Editing an antibody against an Aureobasidium cupin

The target is a cupin 2 conserved barrel domain-containing protein from Aureobasidium: MAPKSRKEAEAEVRGWGFSHVFTWTDRPNAHYPPHTHAGVTTHLVLKGSLTLTYPDDPDPRKEQCHVGDRFDVDANKCHEVWIGPEGCTYVIGE

The starting design is an antibody Fv: VH: EVQLVESGGGLVQPGGSLRLSCAASGFTDDQGNVHWVRQAPGKGLEWVAVVYLTSGDTNYADSVKGRFTISADTSKNTAYLQMNSLRAEDTAVYYCSREEKRYAFAMAYWGQGTLVTVSS VL: DIQMTQSPSSLSASVGDRVTITCRASQDIDDDLAWYQQKPGKAPKLLIYSADDLYSGVPSRFSGSRSGTDFTLTISSLQPEDFATYYCQQFDPDYDFGTFGQGTKVEIK

Backbone model:
Amino acid sequence: MAPKSRKEAEAEVRGWGFSHVFTWTDRPNAHYPPHTHAGVTTHLVLKGSLTLTYPDDPDPRKEQCHVGDRFDVDANKCHEVWIGPEGCTYVIGE
Amino acid sequence: EVQLVESGGGLVQPGGSLRLSCAASGFTDDQGNVHWVRQAPGKGLEWVAVVYLTSGDTNYADSVKGRFTISADTSKNTAYLQMNSLRAEDTAVYYCSREEKRYAFAMAYWGQGTLVTVSS
Amino acid sequence: DIQMTQSPSSLSASVGDRVTITCRASQDIDDDLAWYQQKPGKAPKLLIYSADDLYSGVPSRFSGSRSGTDFTLTISSLQPEDFATYYCQQFDPDYDFGTFGQGTKVEIK
Repeated sequence: MAPKSRKEAEAEVRGWGFSHVFTWTDRPNAHYPPHTHAGVTTHLVLKGSLTLTYPDDPDPRKEQCHVGDRFDVDANKCHEVWIGPEGCTYVIGE
Repeated sequence: EVQLVESGGGLVQPGGSLRLSCAASGFTDDQGNVHWVRQAPGKGLEWVAVVYLTSGDTNYADSVKGRFTISADTSKNTAYLQMNSLRAEDTAVYYCSREEKRYAFAMAYWGQGTLVTVSS
Repeated sequence: DIQMTQSPSSLSASVGDRVTITCRASQDIDDDLAWYQQKPGKAPKLLIYSADDLYSGVPSRFSGSRSGTDFTLTISSLQPEDFATYYCQQFDPDYDFGTFGQGTKVEIK
């Protein structure tokens, strides 16, 4: 099965109801330290992988996301992300 | 207001070295990728190098590999291009440029350029 | 290594003309192509990103399109301020660099 194109993935995320939709690519092993966003954000992985954790949760766990996975982050929810060893391309909706 | 300001250009002899700086201001995050692009007099644009701010990774055009080094100091909002073993064909205006996250795969921000002349 | 072949290298046109400039990529680059305008002594300005998306503040007479590896910039009705040199650029994280076309100079007839 051919990977979903960037334009198709962005259209899908717009269909989920997000008004600002864009695609971003991170290099292997990029790291986003614990942070928050004021609004709800969604993420759809197109290529590569990432690992997500919620460090302020009781007993926080790491969740891996691969091509086709979606994860949403609630407004003001603290989260931390590590980009996988092959990098990661993902569509962001906010 | 977003600004990029290049400095460090000048006249240098073949085989010499120069270090260019690109000072950034007005960016609300420091996660964008920083590029150098050059333009020889009367010629087109040539991409030179990139540094990825979140990973520190770099890449270079074949014409400059082994001679140029791009780097960034995020605490100073400044990127650098160390140019060694300069040749006459490196004579150009050097622009720094930066991606904007919401305008993927394009260089939305450009400085005004700094001239490097490599001449005997 | 991706090469961008831009044509024509120059053209002459009158105010009001429709102008079409093309870039061909040597391999598939998806929609990862930008168009820039550059006037003498100035830095380039972004016009189109992602092949067909108009950058903020750019007049609607500019448009981009893609057919396979062929990309087109169109100016629907040329204005006096549009006489400039235009460049396409490929940049895709999967390819590790950005490649420019050689440019198209648009001159007044």

All structures and outcomes here come from computational prediction, so real binding may differ. Numbering runs sequentially along each chain. Binder residues carry VH or VL, and unprefixed residues are the target's.

At the start, VH K101 and VH R102 lie against the target's F22, with the lysine also on W24 and the arginine paired with E94. VH D57 and VL D96 form salt bridges with the loop residue R27. Other VL aspartates meet R6 and K7 on a helix.

1. The first candidate changes VH D to R at position 57, which is predicted to make it bind far worse. The aspartate in CDR-H2 pairs with R27, whereas the variant finds no reliable pose. Putting one positive charge beside another likely turns attraction into repulsion.

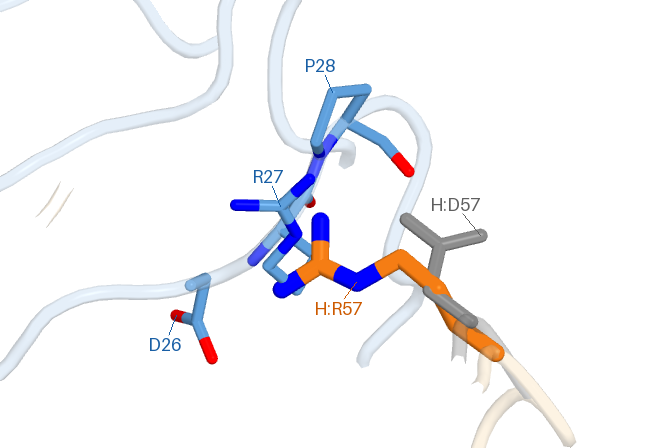
VH D to R at 57, overlaid on the earlier pose near D26, R27 and P28, with the old side chain gray, the new one orange and target residues blue. Here and below, any dashes link polar atoms that lie close in one sampled model; some don't hold up in repeat predictions, and the text doesn't count them.

2. With VH D to I at position 57, the modelled interface binds worse. Again the binder cannot be placed with confidence. Isoleucine brings no positive charge, so losing the salt bridge to R27 seems costly in itself.

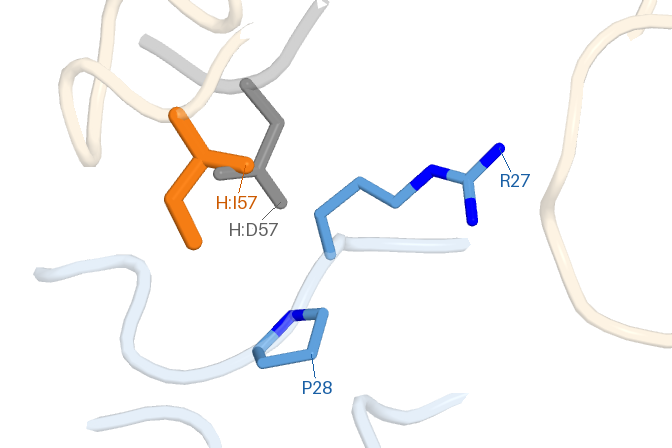
VH D to I at 57, beside R27 and P28.

3. The variant with VH D to F at position 29 is expected to bind more strongly, and becomes the best design so far. Neither side chain holds a steady target contact from this CDR-H1 site. Elsewhere, VH T54 gains a backbone hydrogen bond with H31 and VH K101 gains hydrogen bonds to Y32 and Y90, while VH F105 leaves R6. The effect looks indirect, perhaps through the shape of the loop.

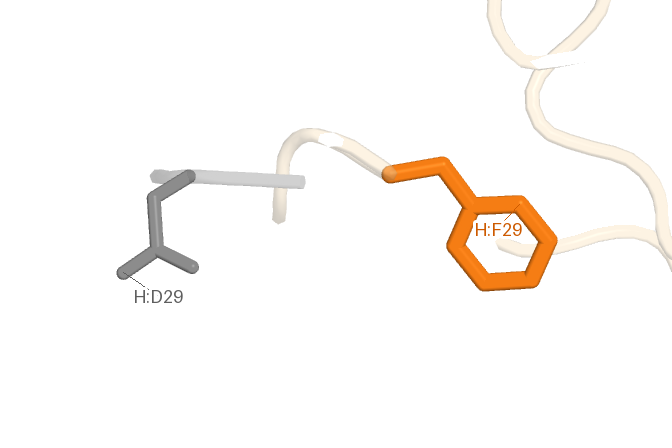
VH D to F at 29, with the old binder overlaid on the new pose and no target residue close enough to draw.

4. Changing VH D to S at position 57 makes predicted binding far worse and leaves the pose uncertain. Serine is polar but short and neutral. Its failure alongside arginine and isoleucine suggests that R27 needs a negative partner here.

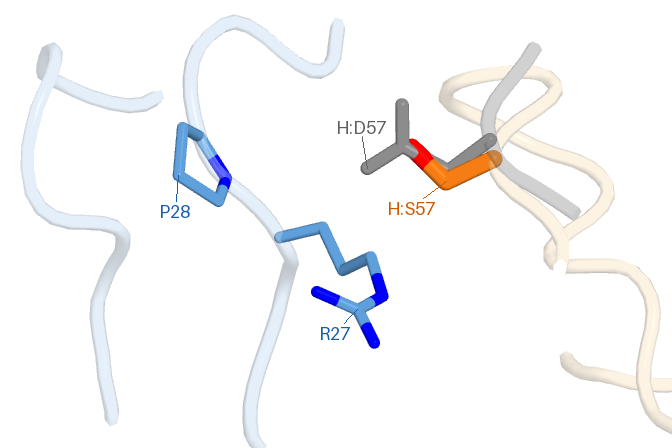
VH D to S at 57, beside R27 and P28.

5. For VH Q to N at position 31 together with VH K to N at position 101, the computed interface binds far worse. The glutamine rests on Y32, and the lysine stretches across F22 and W24 to hydrogen bond with Y32 and Y90. The variant has no dependable pose. Asparagine may be too short to replace the lysine, but neither edit is tested alone.

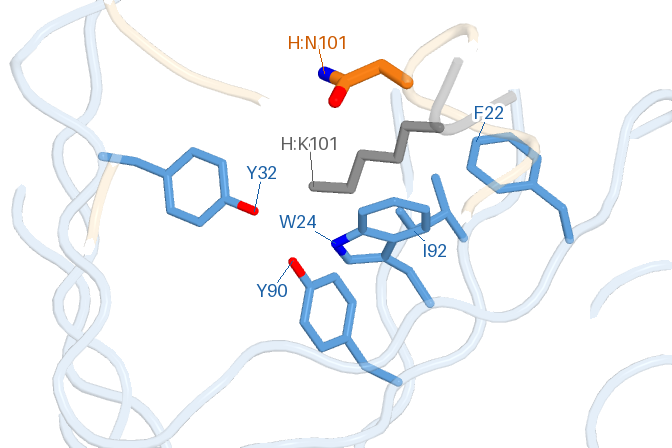
VH K to N at 101, overlaid on the earlier pose among F22, W24, Y32, Y90 and I92.

6. The candidate with VL S to F at position 50 is predicted to bind far less strongly. The CDR-L2 serine only grazes R6 in the best design so far, yet with phenylalanine no convincing pose emerges. There may be too little room for a ring.

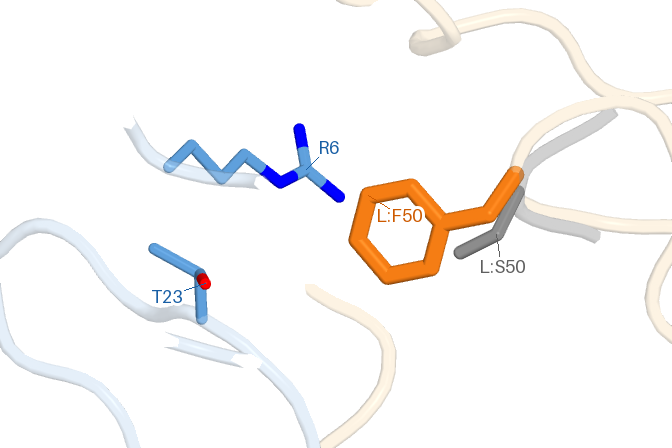
VL S to F at 50, overlaid on the earlier pose near R6 and T23.

7. Combining VH A to G at position 104 with VL D to S at position 96 improves predicted binding, and both edits carry forward. The alanine has no steady contact, while the glycine brushes T23 and W24. The serine gives up a salt bridge with R27 and lightly meets T25. CDR-H3 may settle closer to the strand, though the credit cannot be divided between the edits.

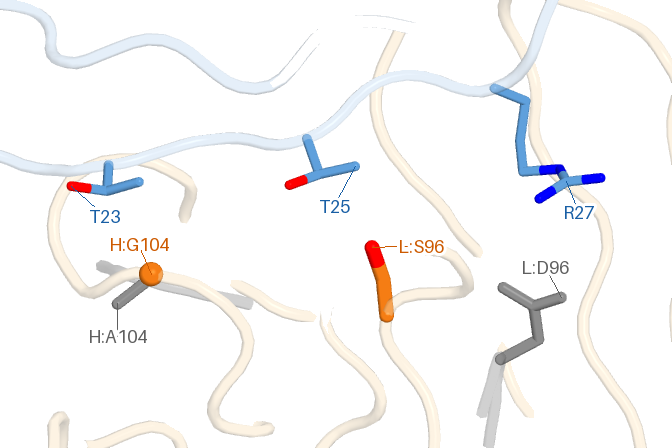
VH A to G at 104 and VL D to S at 96, with T23, T25 and R27.

8. With VH F to V at position 105 and VL D to S at position 30, the modelled interface binds worse. The phenylalanine by now lies against W24 and T25, and valine keeps neither contact. The aspartate's faint touch on R6 also goes, and VL D31 slips off K7, although VH R102 gains packing on E94. Losing the ring is a plausible cause, but either edit could contribute.

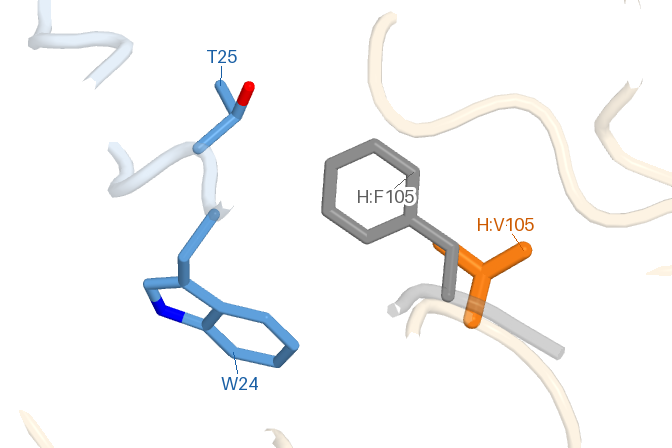
VH F to V at 105, beside W24 and T25.

9. The variant with VL D to S at position 53 is expected to bind about as strongly, and is not kept. A marginal contact with K7 disappears, and VL D31 and VL D52 lose their hold on that lysine too. These contacts appear to contribute little.

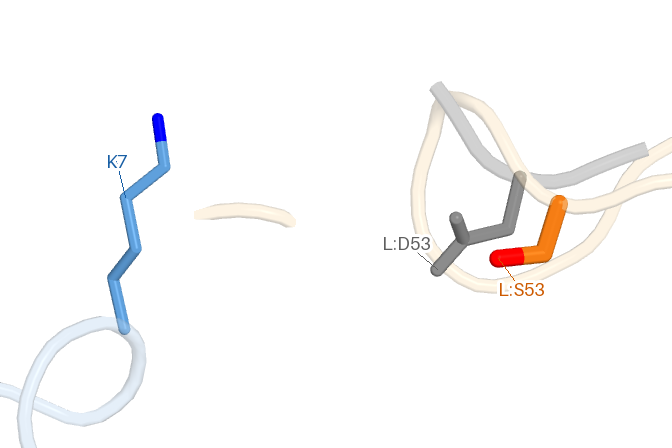
VL D to S at 53, beside K7.

10. Pairing VH S to G at position 55 with VL D to S at position 30 makes predicted binding worse. Glycine has no side chain to rest on A30 as the VH serine does, and the light touch on R6 is lost again. The VL edit is shared with candidate 8, so it could account for both setbacks, but it is never isolated.

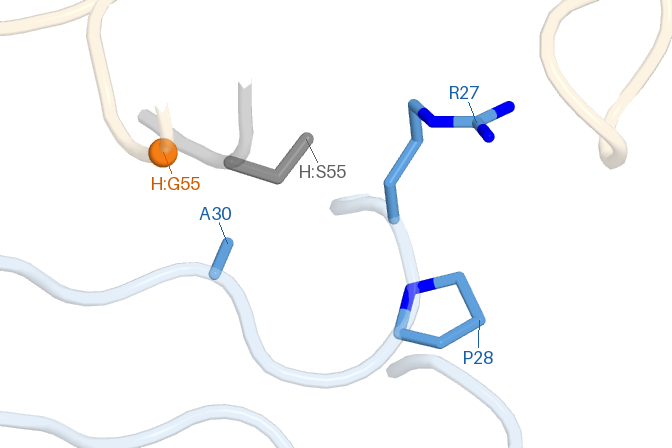
VH S to G at 55, near R27, P28 and A30.

11. For VH S to Y at position 55 plus VL Y to R at position 95, the computed interface binds far worse. The original residues sit against A30 and R27 respectively, and the variant cannot be positioned reliably. Tyrosine may crowd the A30 site, arginine may repel R27, or both.

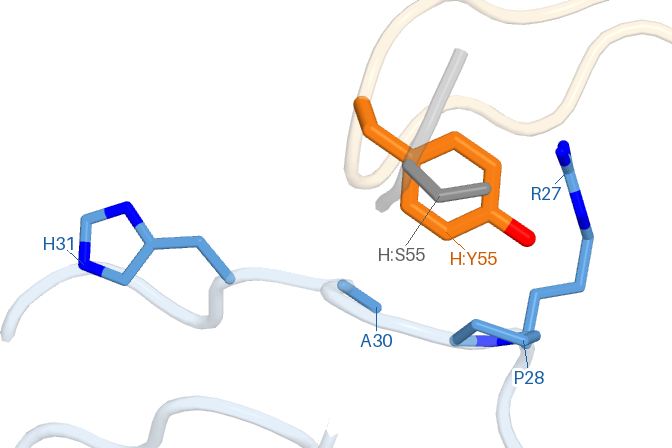
VH S to Y at 55, near R27, P28, A30 and H31.

12. The candidate with VH Q to G at position 31 and VH F to Y at position 105 is predicted to bind more strongly, and becomes the best design so far. Glycine trades packing on Y32 for glancing contacts with W24 and Y32. Tyrosine keeps a ring on W24 and adds hydrogen bonds to T25, including its backbone. These may outweigh the salt bridges lost from VL D52 to K7 and VL D94 to K47, though the glycine could also be helping.

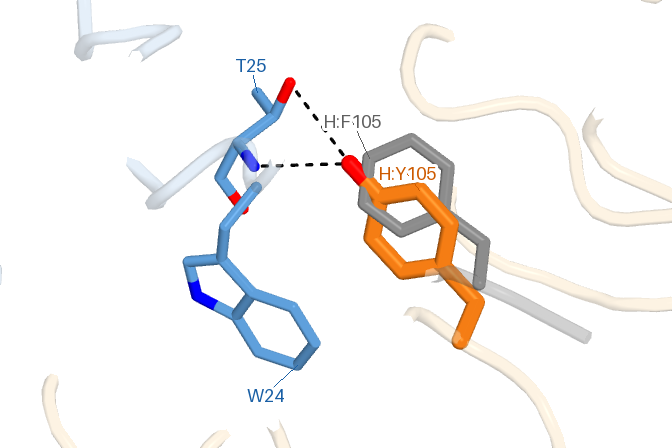
VH F to Y at 105, beside W24 and T25.

13. Changing VH G to P at position 104 improves predicted binding, and the edit is kept. Where glycine only skims W24, proline nestles against both F22 and W24. Its nonpolar ring suits these aromatics and may also stiffen CDR-H3. VH R102 gains packing on E94, while VH Y105 shifts onto R6, giving up W24 and the T25 backbone bond.

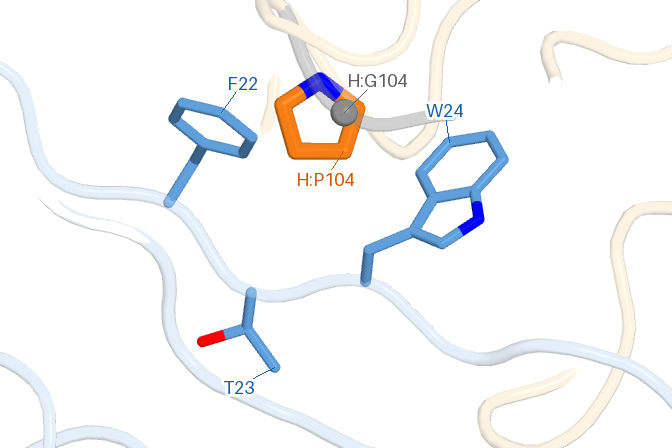
VH G to P at 104, with F22, T23 and W24.

14. With VH D to S at position 57 and VL Y to S at position 95, the modelled interface binds worse. The salt bridge to R27 fades to a slight touch, and the tyrosine's packing on the same arginine vanishes. R27 thus loses support from both chains, which likely explains the decline.

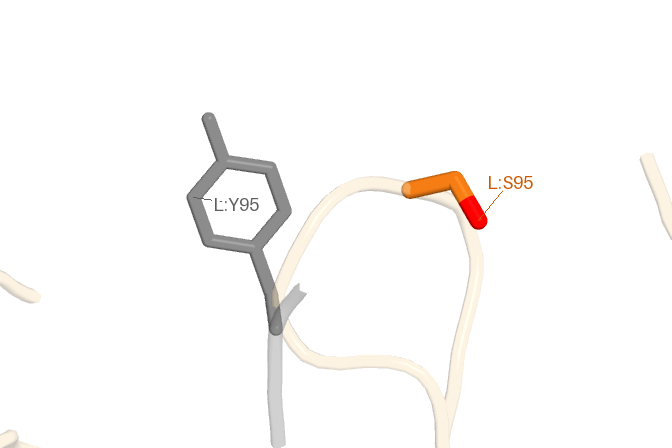
VL Y to S at 95, with the old binder overlaid on the new pose and no target residue close enough to draw.

15. The variant with VH Y to F at position 103 is expected to bind about as strongly, so the tyrosine stays. Either ring lies against H20, suggesting that the hydroxyl adds little.

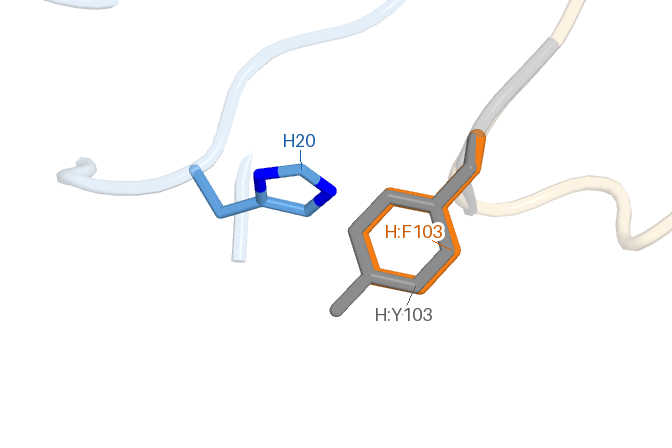
VH Y to F at 103, beside H20.

16. Combining VL S to F at position 96 with VL F to R at position 97 makes predicted binding worse. Neither original CDR-L3 residue has a steady target contact. The new phenylalanine reaches R27, while the arginine finds no partner. VH Y52 gains a hydrogen bond to D26 and VH Y105 returns from R6 to W24 and the T25 backbone, but VH T54 loses its backbone bond with H31. This mix of gains and losses does not clearly explain the result.

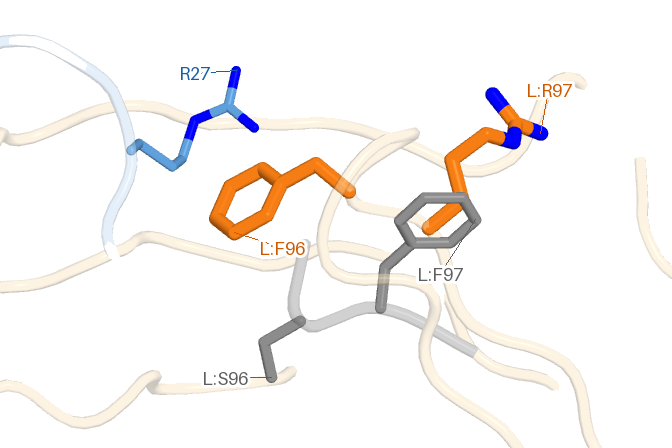
VL S to F at 96 and F to R at 97 near R27, with the old binder overlaid on the new pose.

17. For VH D to T at position 30 with VH D to S at position 57, the computed interface binds far worse. Threonine drops a faint contact with Y32, and serine again only brushes R27. VH Y103 leaves H20, while VH K101 gains packing on Y32 and VL D94 a backbone hydrogen bond to R27. Given candidate 4, the missing salt bridge is the likelier cause.

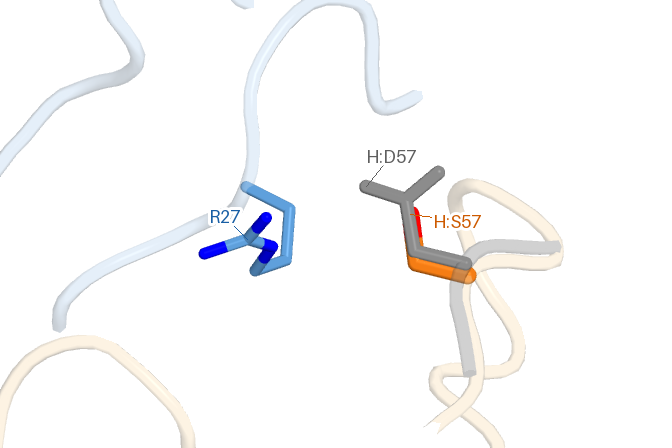
VH D to S at 57, beside R27.

The best design overall is candidate 13, with a confidently modelled interface and far better predicted binding than the start. It carries VH F29, VH G31, VH P104, VH Y105 and VL S96.

Its sequence is: VH: EVQLVESGGGLVQPGGSLRLSCAASGFTFDGGNVHWVRQAPGKGLEWVAVVYLTSGDTNYADSVKGRFTISADTSKNTAYLQMNSLRAEDTAVYYCSREEKRYPYAMAYWGQGTLVTVSS VL: DIQMTQSPSSLSASVGDRVTITCRASQDIDDDLAWYQQKPGKAPKLLIYSADDLYSGVPSRFSGSRSGTDFTLTISSLQPEDFATYYCQQFDPDYSFGTFGQGTKVEIK

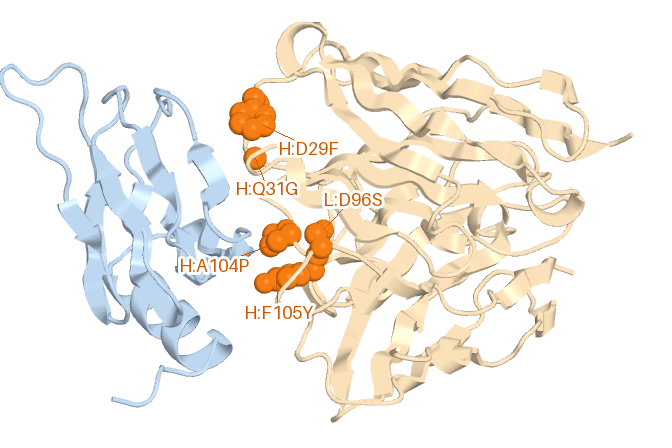
The final complex, with the target pale blue, the binder pale orange and side chains that differ from the start as orange spheres.

For this target, the predictions favor a binder that holds R27 and covers the aromatic patch around F22 and W24. R27 wants an acid at VH 57, with tyrosines at VH 52 and VL 95 alongside. The patch suits proline at VH 104 and a long lysine at VH 101 that reaches Y32 and Y90. Nearby, VH R102 pairs with E94, and either tyrosine or phenylalanine at VH 103 covers H20.

The favored designs also keep an aromatic ring at VH 105, serine at VH 55 against A30, and a backbone bond from VH T54 to H31. Phenylalanine at VH 29 seems to help without touching the target. VL D31 and VL D32 meet K7 and R6, though the K7 contacts appear dispensable. The predictions argue most clearly against removing the acid at VH 57 or putting a bulky ring at VL 50. On the weaker evidence of paired edits, they also discourage shortening VH K101, enlarging VH S55 or placing arginine at VL 95.